# Tuning a nanobody against a flax S-protein homolog

The target is an S-protein homolog from Linum trigynum, or possibly one domain of it: MDIVATTIWMIVATIVTGPSSLVQKVEGAIMNPTRVTVINMLTAKSDLMIHCKSKNDDLGEHVQPYQQSFAWNFRPNFWQTTLFFCSFAWQGSGDSHSFDIYVQRRDQSRCVDCRWAITENGPCLYTWRSSDYDVCYPFKN

The starting binder is a 114-residue nanobody: QVQLQESGGGLVQAGGSLRLSCAASGSISSFDFVGWYRQAPGKQREFVAISSSTTALYAGSVKGRFTISRDNAKNTVYLQMNSLEPEDTAVYYCNVLKDSENYWGQGTQVTVSA

Predicted structure:
């Protein structure tokens, strides 16, 4: 292994004043494979009906028992416009709910393994800083 | 915009059956979820049934007696109600979720006499 050649390639690829080298490095890191996991954490322990889609992909309809999850992998696109949105329903809800579960501009800098716990009050994102699902949002509706 | 119109309600004796229909404007194959809710006088609206294209969930009080179904060709959602009890008396509402929006019908009255 040529340590000098390897170091030169990595250093040249990260030169901040060389926009093509920096852009390539930053774009490579931003475009890393991403996984989204959606976990049923309804406190009533009801089954969670889930339907997630993007513009180009329909991920299908799923029913997750309590504490079971649905997950998928993707690469966020070059233009930073990747969006997955999900619909949710469960026994006893007052209506059906929706949430944009992955929004590239919102999420690409905070997770490449994005774990969401779904509660009756909304989705909560896992953060490694707290080791808990503590970034919570209301449902879109 | 989705418009929903329920029909099929009426008066029935306990133990009888009714089938409710919900006609939708637009293709029901494009809906994420379709459902039925009910509201008795003086009570909050309560969940009855919800369906994806493949799976249905029911309130415990109606499970085994009620069946939600759809006919995509007719753009219609159904609720088959068997073994009706006086406690099933309510206005029944059709609901759909499409494009992150809930749509509701005007309701149809079901009255179950003892």
């Amino acid at each position: 292994m040529d340590i000098v050649a390897t170091t030169i390639w990595m250093i040249v690829a990260t030169i901040v004043t060389g926009p093509s080298s920096l852009v390539q490095k930053v774009e490579g890191a931003i475009m890393n494979p991403t996984r989204v996991t959606v976990i049923n954490m309804l406190t009533a322990k009801s089954d969670l009906m889930i339907h997630c889609k993007s513009k180009n992909d329909d991920l299908g309809e799923h029913v997750q028992p309590y504490q079971q999850s649905f997950a998928w992998n993707f690469r966020p696109n070059f233009w930073q416009t990747t969006l997955f949105f999900c619909s949710f329903a469960w026994q006893g809800s007052g209506d059906s709910h929706s949430f944009d579960i992955y929004v590239q501009r919102r999420d690409q800098s905070r997770c490449v393994d994005c774990r969401w716990a779904i509660t009756e009050n909304g989705p909560c994102l896992y953060t490694w800083r707290s080791s808990d699902y503590d970034v919570c949002y209301p449902f879109k509706n | 915009q989705v418009q929903l119109q329920e029909s099929g309600g009426g008066l029935v004796q306990a133990g009888g059956s009714l089938r409710l229909s919900c006609a939708a404007s637009g293709s029901i194959s494009s809906f994420d979820f379709v459902g039925w809710y009910r509201q008795a006088p003086g009570k909050q609206r309560e969940f009855v049934a919800i369906s994806s294209s493949t799976t249905a969930l029911y309130a415990g009080s109606v499970k085994g007696r009620f069946t939600i179904s759809r006919d995509n060709a007719k753009n219609t959602v159904y609720l088959q109600m068997n073994s009706l009890e006086p406690e099933d008396t309510a206005v029944y509402y059709c609901n759909v979720l499409k494009d992150s929006e809930n749509y509701w019908g005007q309701g149809t009255q079901v009255t179950v006499s003892a």

The site combines strands and loops. The target's strands present Met49, Val63, Ser87 and Ala89 to the binder's CDR1 and CDR2, while target Glu61 takes hydrogen bonds from CDR2. The target loop from Trp90 to Ser96 meets the binder's framework and CDR3, which also reaches the target's C-terminus.

Residues are numbered sequentially along each chain, without an antibody numbering scheme. All structures and binding effects here are predicted by computation; none is measured. Each round modifies the working design, meaning the best one so far.

## Round 1: Thr55His

Binder Thr55, in CDR2, rests against target Met49 and Val63. With histidine here, the nanobody is predicted to bind better and becomes the working design. His55 keeps the contact with target Val63 and trades Met49 for Glu61. Its broader side chain may cover this edge of the site more fully.

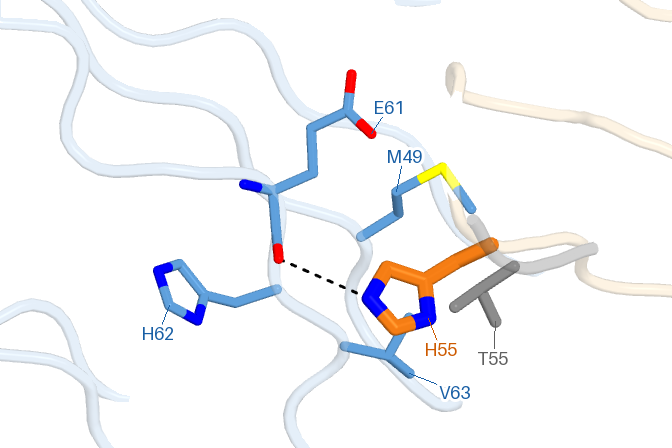
Thr55His, with the old side chain in gray, the new one in orange, and target Met49, Glu61, His62 and Val63 in blue. In every panel, a dashed line is a polar contact in that particular model; only those that persist from model to model count as bonds in the text.

## Round 2: Leu97Val

In CDR3, binder Leu97 lies against target Ser87 and Ser96. Valine brings a large predicted loss, so leucine stays. Val97 reaches only target Ser96, and binder Thr54 loses its hydrogen bonds to target Glu61, although new contacts form elsewhere. A shorter side chain, branched next to the backbone, may make the whole binder sit differently.

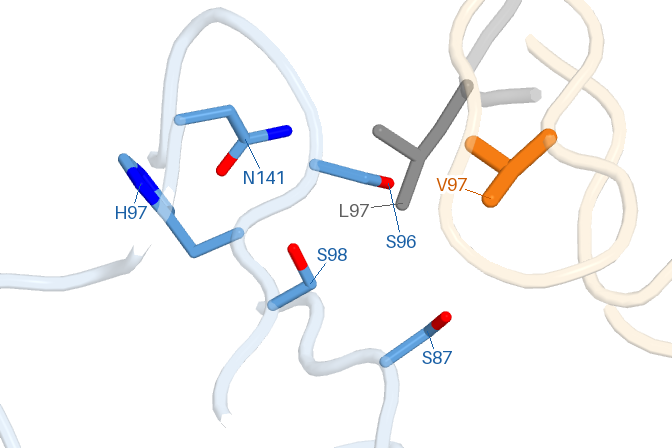
Leu97Val beside target Ser87, Ser96, His97 and Ser98.

## Round 3: Phe33Tyr+Ser52Ile+Leu97Thr

Binder Phe33, in CDR1, nestles among target Met49, His51, Ser87, Phe88 and Ala89. Binder Ser52, in CDR2, touches target Met49 and hydrogen-bonds to Glu61, while binder Leu97 spans target Ser87 and Ser96.

The variant scores far below the working design and is dropped. It cannot be placed reliably on the target, so its contacts are unknown. Burying a new hydroxyl, removing a hydrogen-bond donor and shortening the leucine could each be costly, but this round cannot separate them.

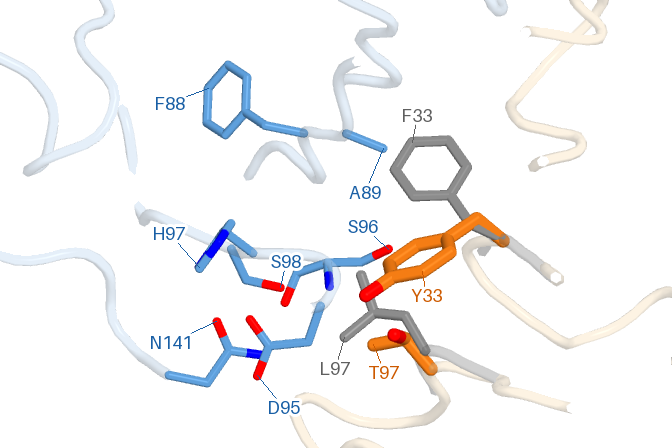
Phe33Tyr and Leu97Thr, with the variant laid onto the earlier design's pose, near target Phe88, Ala89, Ser96 and Ser98.

## Round 4: Leu57Met

Binder Leu57, in CDR2, contacts target Asp47, Met49 and Trp90. Methionine is predicted to bind worse and is not kept. It still meets target Asp47 and Met49 but exchanges Trp90 for Val63. Both side chains are hydrophobic, so leucine's branched, less flexible shape probably makes the difference.

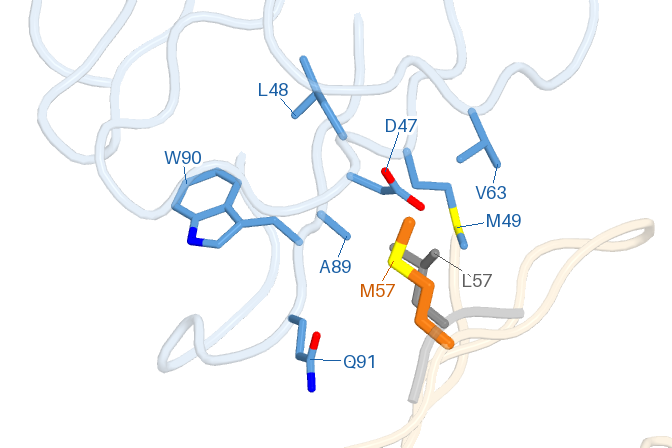
Leu57Met among target Asp47, Met49, Val63 and Trp90.

## Round 5: Asn95Tyr

At the base of CDR3, binder Asn95 only grazes target Ser96. Tyrosine is predicted to be tolerated, with no clear gain, so asparagine remains. The ring merely brushes target Asp95 and Ser96. Elsewhere, binder Tyr37 and Asp99 gain polar contacts while binder Asp32 and Ser100 lose some, and these shifts may cancel out.

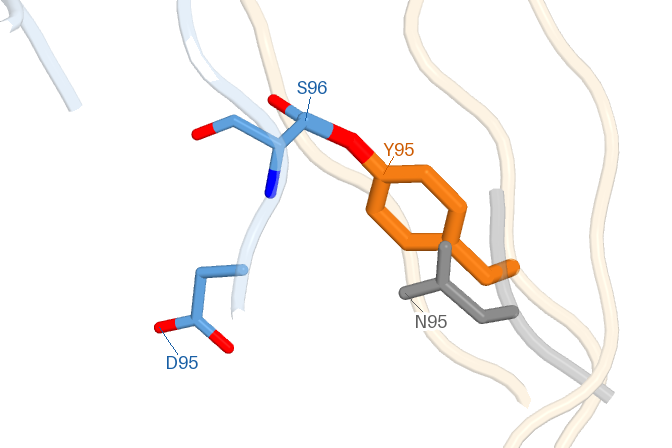
Asn95Tyr next to target Asp95 and Ser96.

## Round 6: His55Gly

Binder His55 leans on target Glu61 and Val63. Glycine comes out behind in the prediction, and histidine is retained. Only a faint contact with target Met49 is left. The likely cost is the missing side-chain packing, perhaps along with a floppier CDR2.

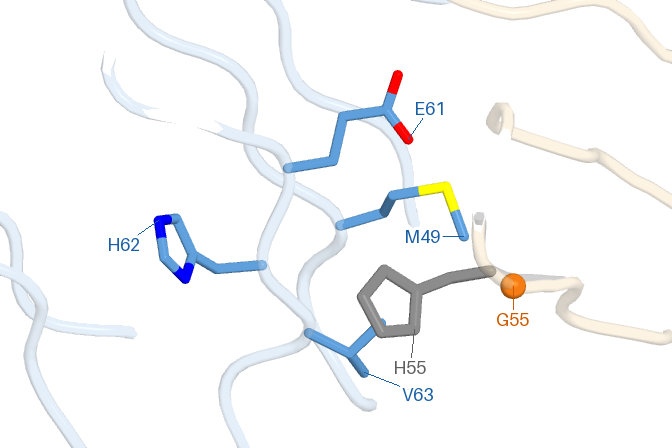
His55Gly near target Met49, Glu61 and Val63.

## Round 7: Ser100Arg

Binder Ser100, in CDR3, touches target Lys140 and makes a backbone hydrogen bond to Asn141. Arginine is predicted to be advantageous and enters the working design. It keeps that bond, extends across target Phe85 and Ser98, and forms a salt bridge with target Asp100. These additions seem to outweigh repulsion from the nearby positive charge of target Lys140.

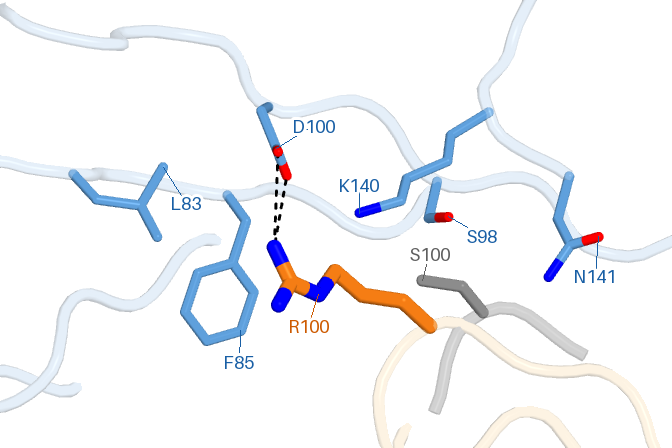
Ser100Arg with target Phe85, Ser98, Asp100, Lys140 and Asn141.

## Round 8: Ile50Val+Asn95His+Arg100Ser

Binder Ile50, in CDR2, sits against target Ala89. Binder Asn95 skims target Ser96, and binder Arg100 holds the salt bridge and packing just described. Together, the substitutions give a predicted gain, and all three carry forward.

Val50 touches both target Met49 and Ala89, and His95 settles against target Ser96. Ser100 gives up the salt bridge but hydrogen-bonds to target Ser98. Closer packing at binder positions 50 and 95 may be responsible, but no substitution is isolated, so this does not show that serine beats arginine.

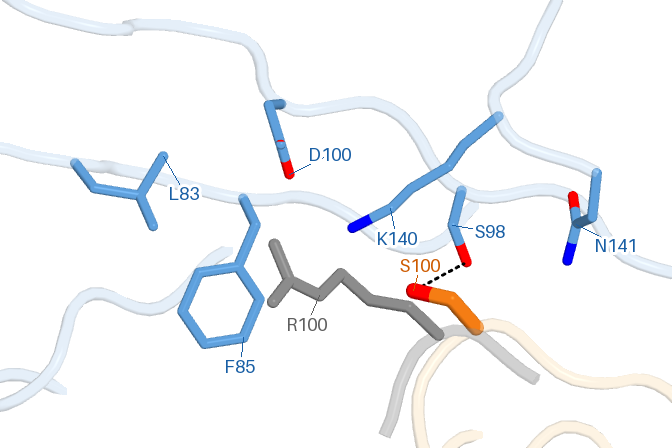
Arg100Ser with target Phe85, Ser98, Asp100, Lys140 and Asn141.

## Round 9: Leu97Val

Binder Leu97 still bridges target Ser87 and Ser96, now with binder His95 nearby. Valine is again predicted to bind far worse and is discarded. As before, it loses target Ser87, and binder Thr54 loses its backbone hydrogen bond to target Glu61. The same result in two backgrounds suggests that this position needs leucine's reach.

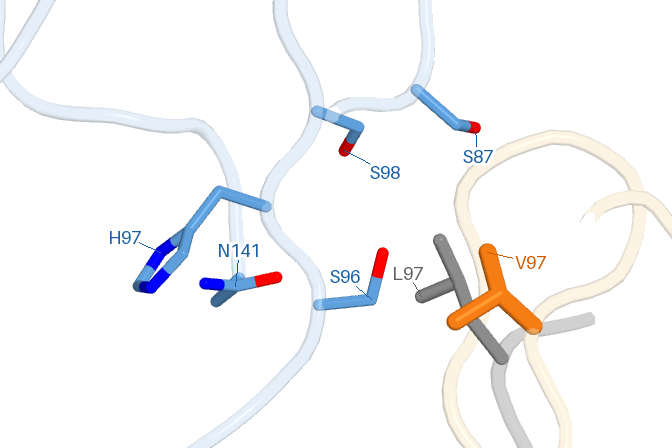
Leu97Val alongside target Ser87, Ser96, His97 and Ser98.

## Round 10: Asp32His

In CDR1, binder Asp32 forms a salt bridge with target Lys53 and rests on Ser87. Histidine scores below the working design and is set aside. It keeps the contact with target Ser87, but the salt bridge disappears and binder Leu97 no longer touches that serine. Either the lost charge or the bulkier ring could be responsible.

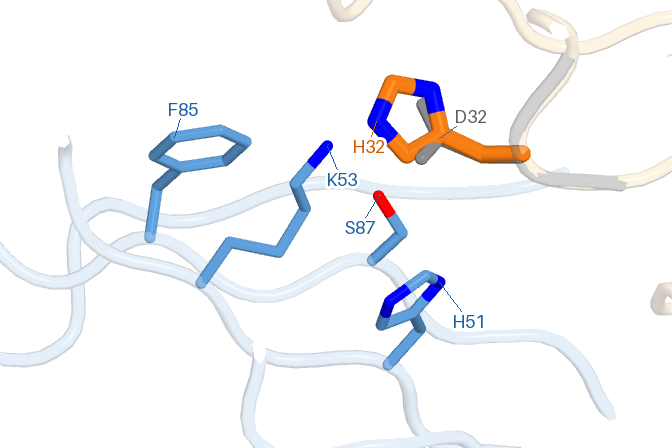
Asp32His facing target His51, Lys53, Phe85 and Ser87.

## Round 11: His95Thr

Binder His95 lies against target Ser96. Threonine is predicted to be severely damaging, so histidine stays. Thr95 makes no lasting target contact, and binder Trp104 loses its packing on target Asp95. Asparagine also made little contact here, so threonine's branching may additionally disturb its neighbors in the binder.

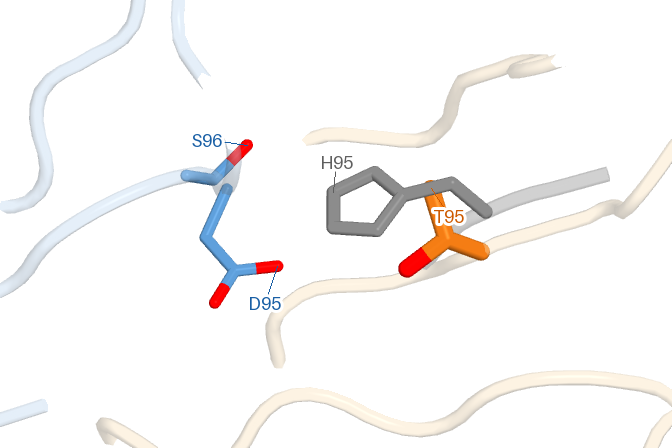
His95Thr beside target Asp95 and Ser96.

## Round 12: Phe33Met

The ring of binder Phe33 covers target Met49, His51, Ser87, Phe88 and Ala89. Methionine comes out far behind in the prediction and is not adopted. No dependable bound arrangement emerges, leaving no new contacts to inspect. A flexible chain probably cannot replace a flat, rigid ring on these strands.

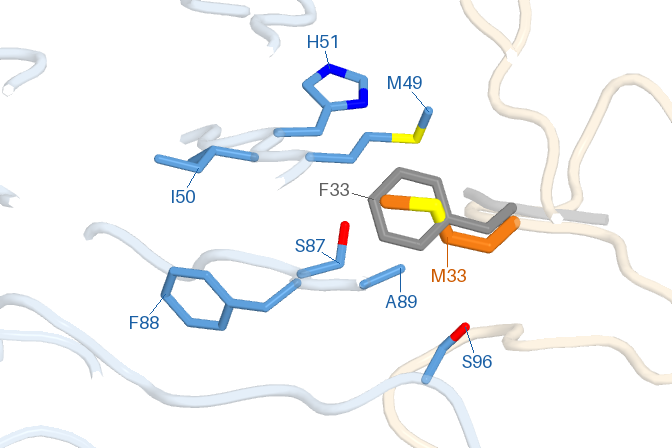
Phe33Met among target Met49, His51, Ser87, Phe88 and Ala89.

## Round 13: His55Asn

In the current model, binder His55 touches only target Val63. Asparagine is predicted to bind about as well, leaving the working design unchanged. Asn55 preserves that contact, which suggests that a polar side chain of similar reach can serve without a ring.

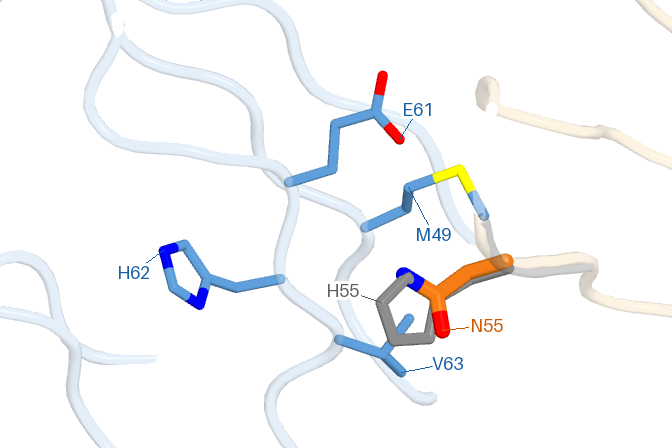
His55Asn near target Met49, Glu61 and Val63.

## Round 14: Ser51Thr

Binder Ser51, in CDR2, makes only glancing contact with target Met49. The substitution is a predicted loss, and serine remains. Thr51 has equally little contact, while binder Leu57 loses target Asp47. The added methyl may nudge CDR2, but the direct contacts do not explain the result.

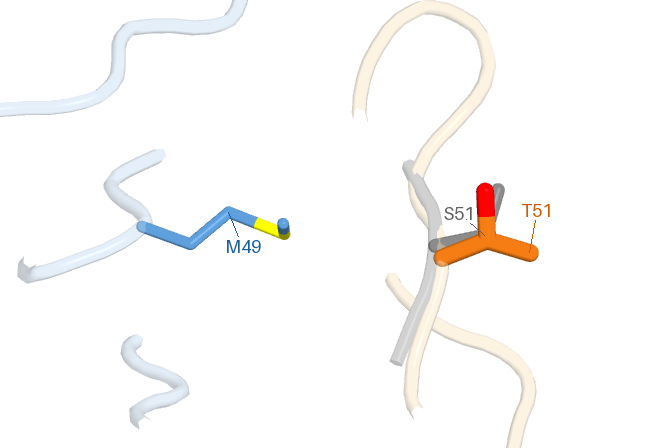
Ser51Thr next to target Met49.

## Round 15: Asp32Thr

Binder Asp32 still pairs with target Lys53 and lies against Ser87. Threonine scores above the working design and is kept. Yet it only brushes target His51 and Ser87, with no salt bridge. Binder Phe33 also loses target His51, and binder Leu97 loses target Ser87.

The contacts do not account for this predicted gain. Since threonine and histidine both give up the salt bridge, histidine's problem may have been its size. A small neutral residue may also be easier than aspartate to strip of water.

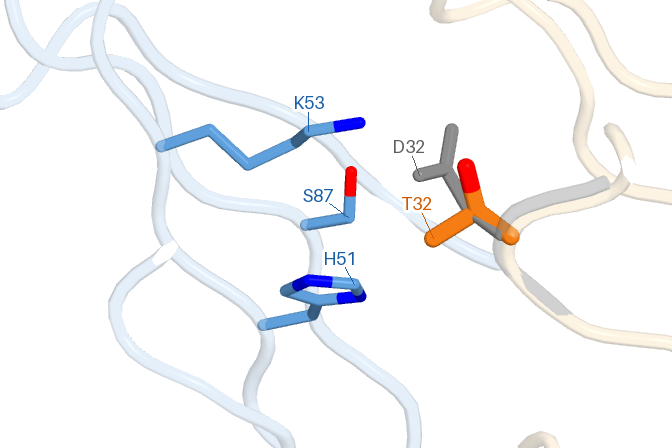
Asp32Thr facing target His51, Lys53 and Ser87.

## The final design

The best design overall comes from round 15: QVQLQESGGGLVQAGGSLRLSCAASGSISSFTFVGWYRQAPGKQREFVAVSSSTHALYAGSVKGRFTISRDNAKNTVYLQMNSLEPEDTAVYYCHVLKDSENYWGQGTQVTVSA

It carries Asp32Thr+Ile50Val+Thr55His+Asn95His, has a confidently modelled interface, and is predicted to bind far better than the starting nanobody.

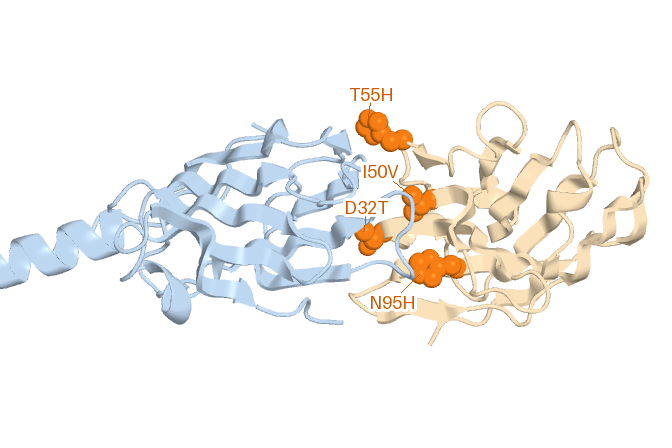
The whole final complex, with the target in pale blue, the binder in pale orange and the side chains that differ from the start as orange spheres.

## What this target wants from a binder

The predictions most clearly favor keeping three binder residues: aromatic Phe33 on the strands around target Met49 and Ala89, and Leu97 and His95 against target Ser96. Phe33Met, Leu97Val and His95Thr each cause a large predicted loss, the first two despite remaining hydrophobic. Shape and reach appear to matter as much as chemical class.

In the models, binder Ser52, Ser53 and Thr54 hydrogen-bond to target Glu61, while framework Tyr37, Phe47 and Trp104 line the target loop from Trp90 to Asp95. None is tested alone, so their importance is inferred from structure.

Around this core, the predictions favor small, neutral threonine at binder position 32, histidine or asparagine at 55, serine at 51 and leucine at 57. Valine at 50 is supported only in combination. Position 100 accommodates serine or arginine, with arginine ahead in the only direct comparison. The predictions argue against histidine at 32, extra bulk at 51, glycine at 55 and methionine at 57.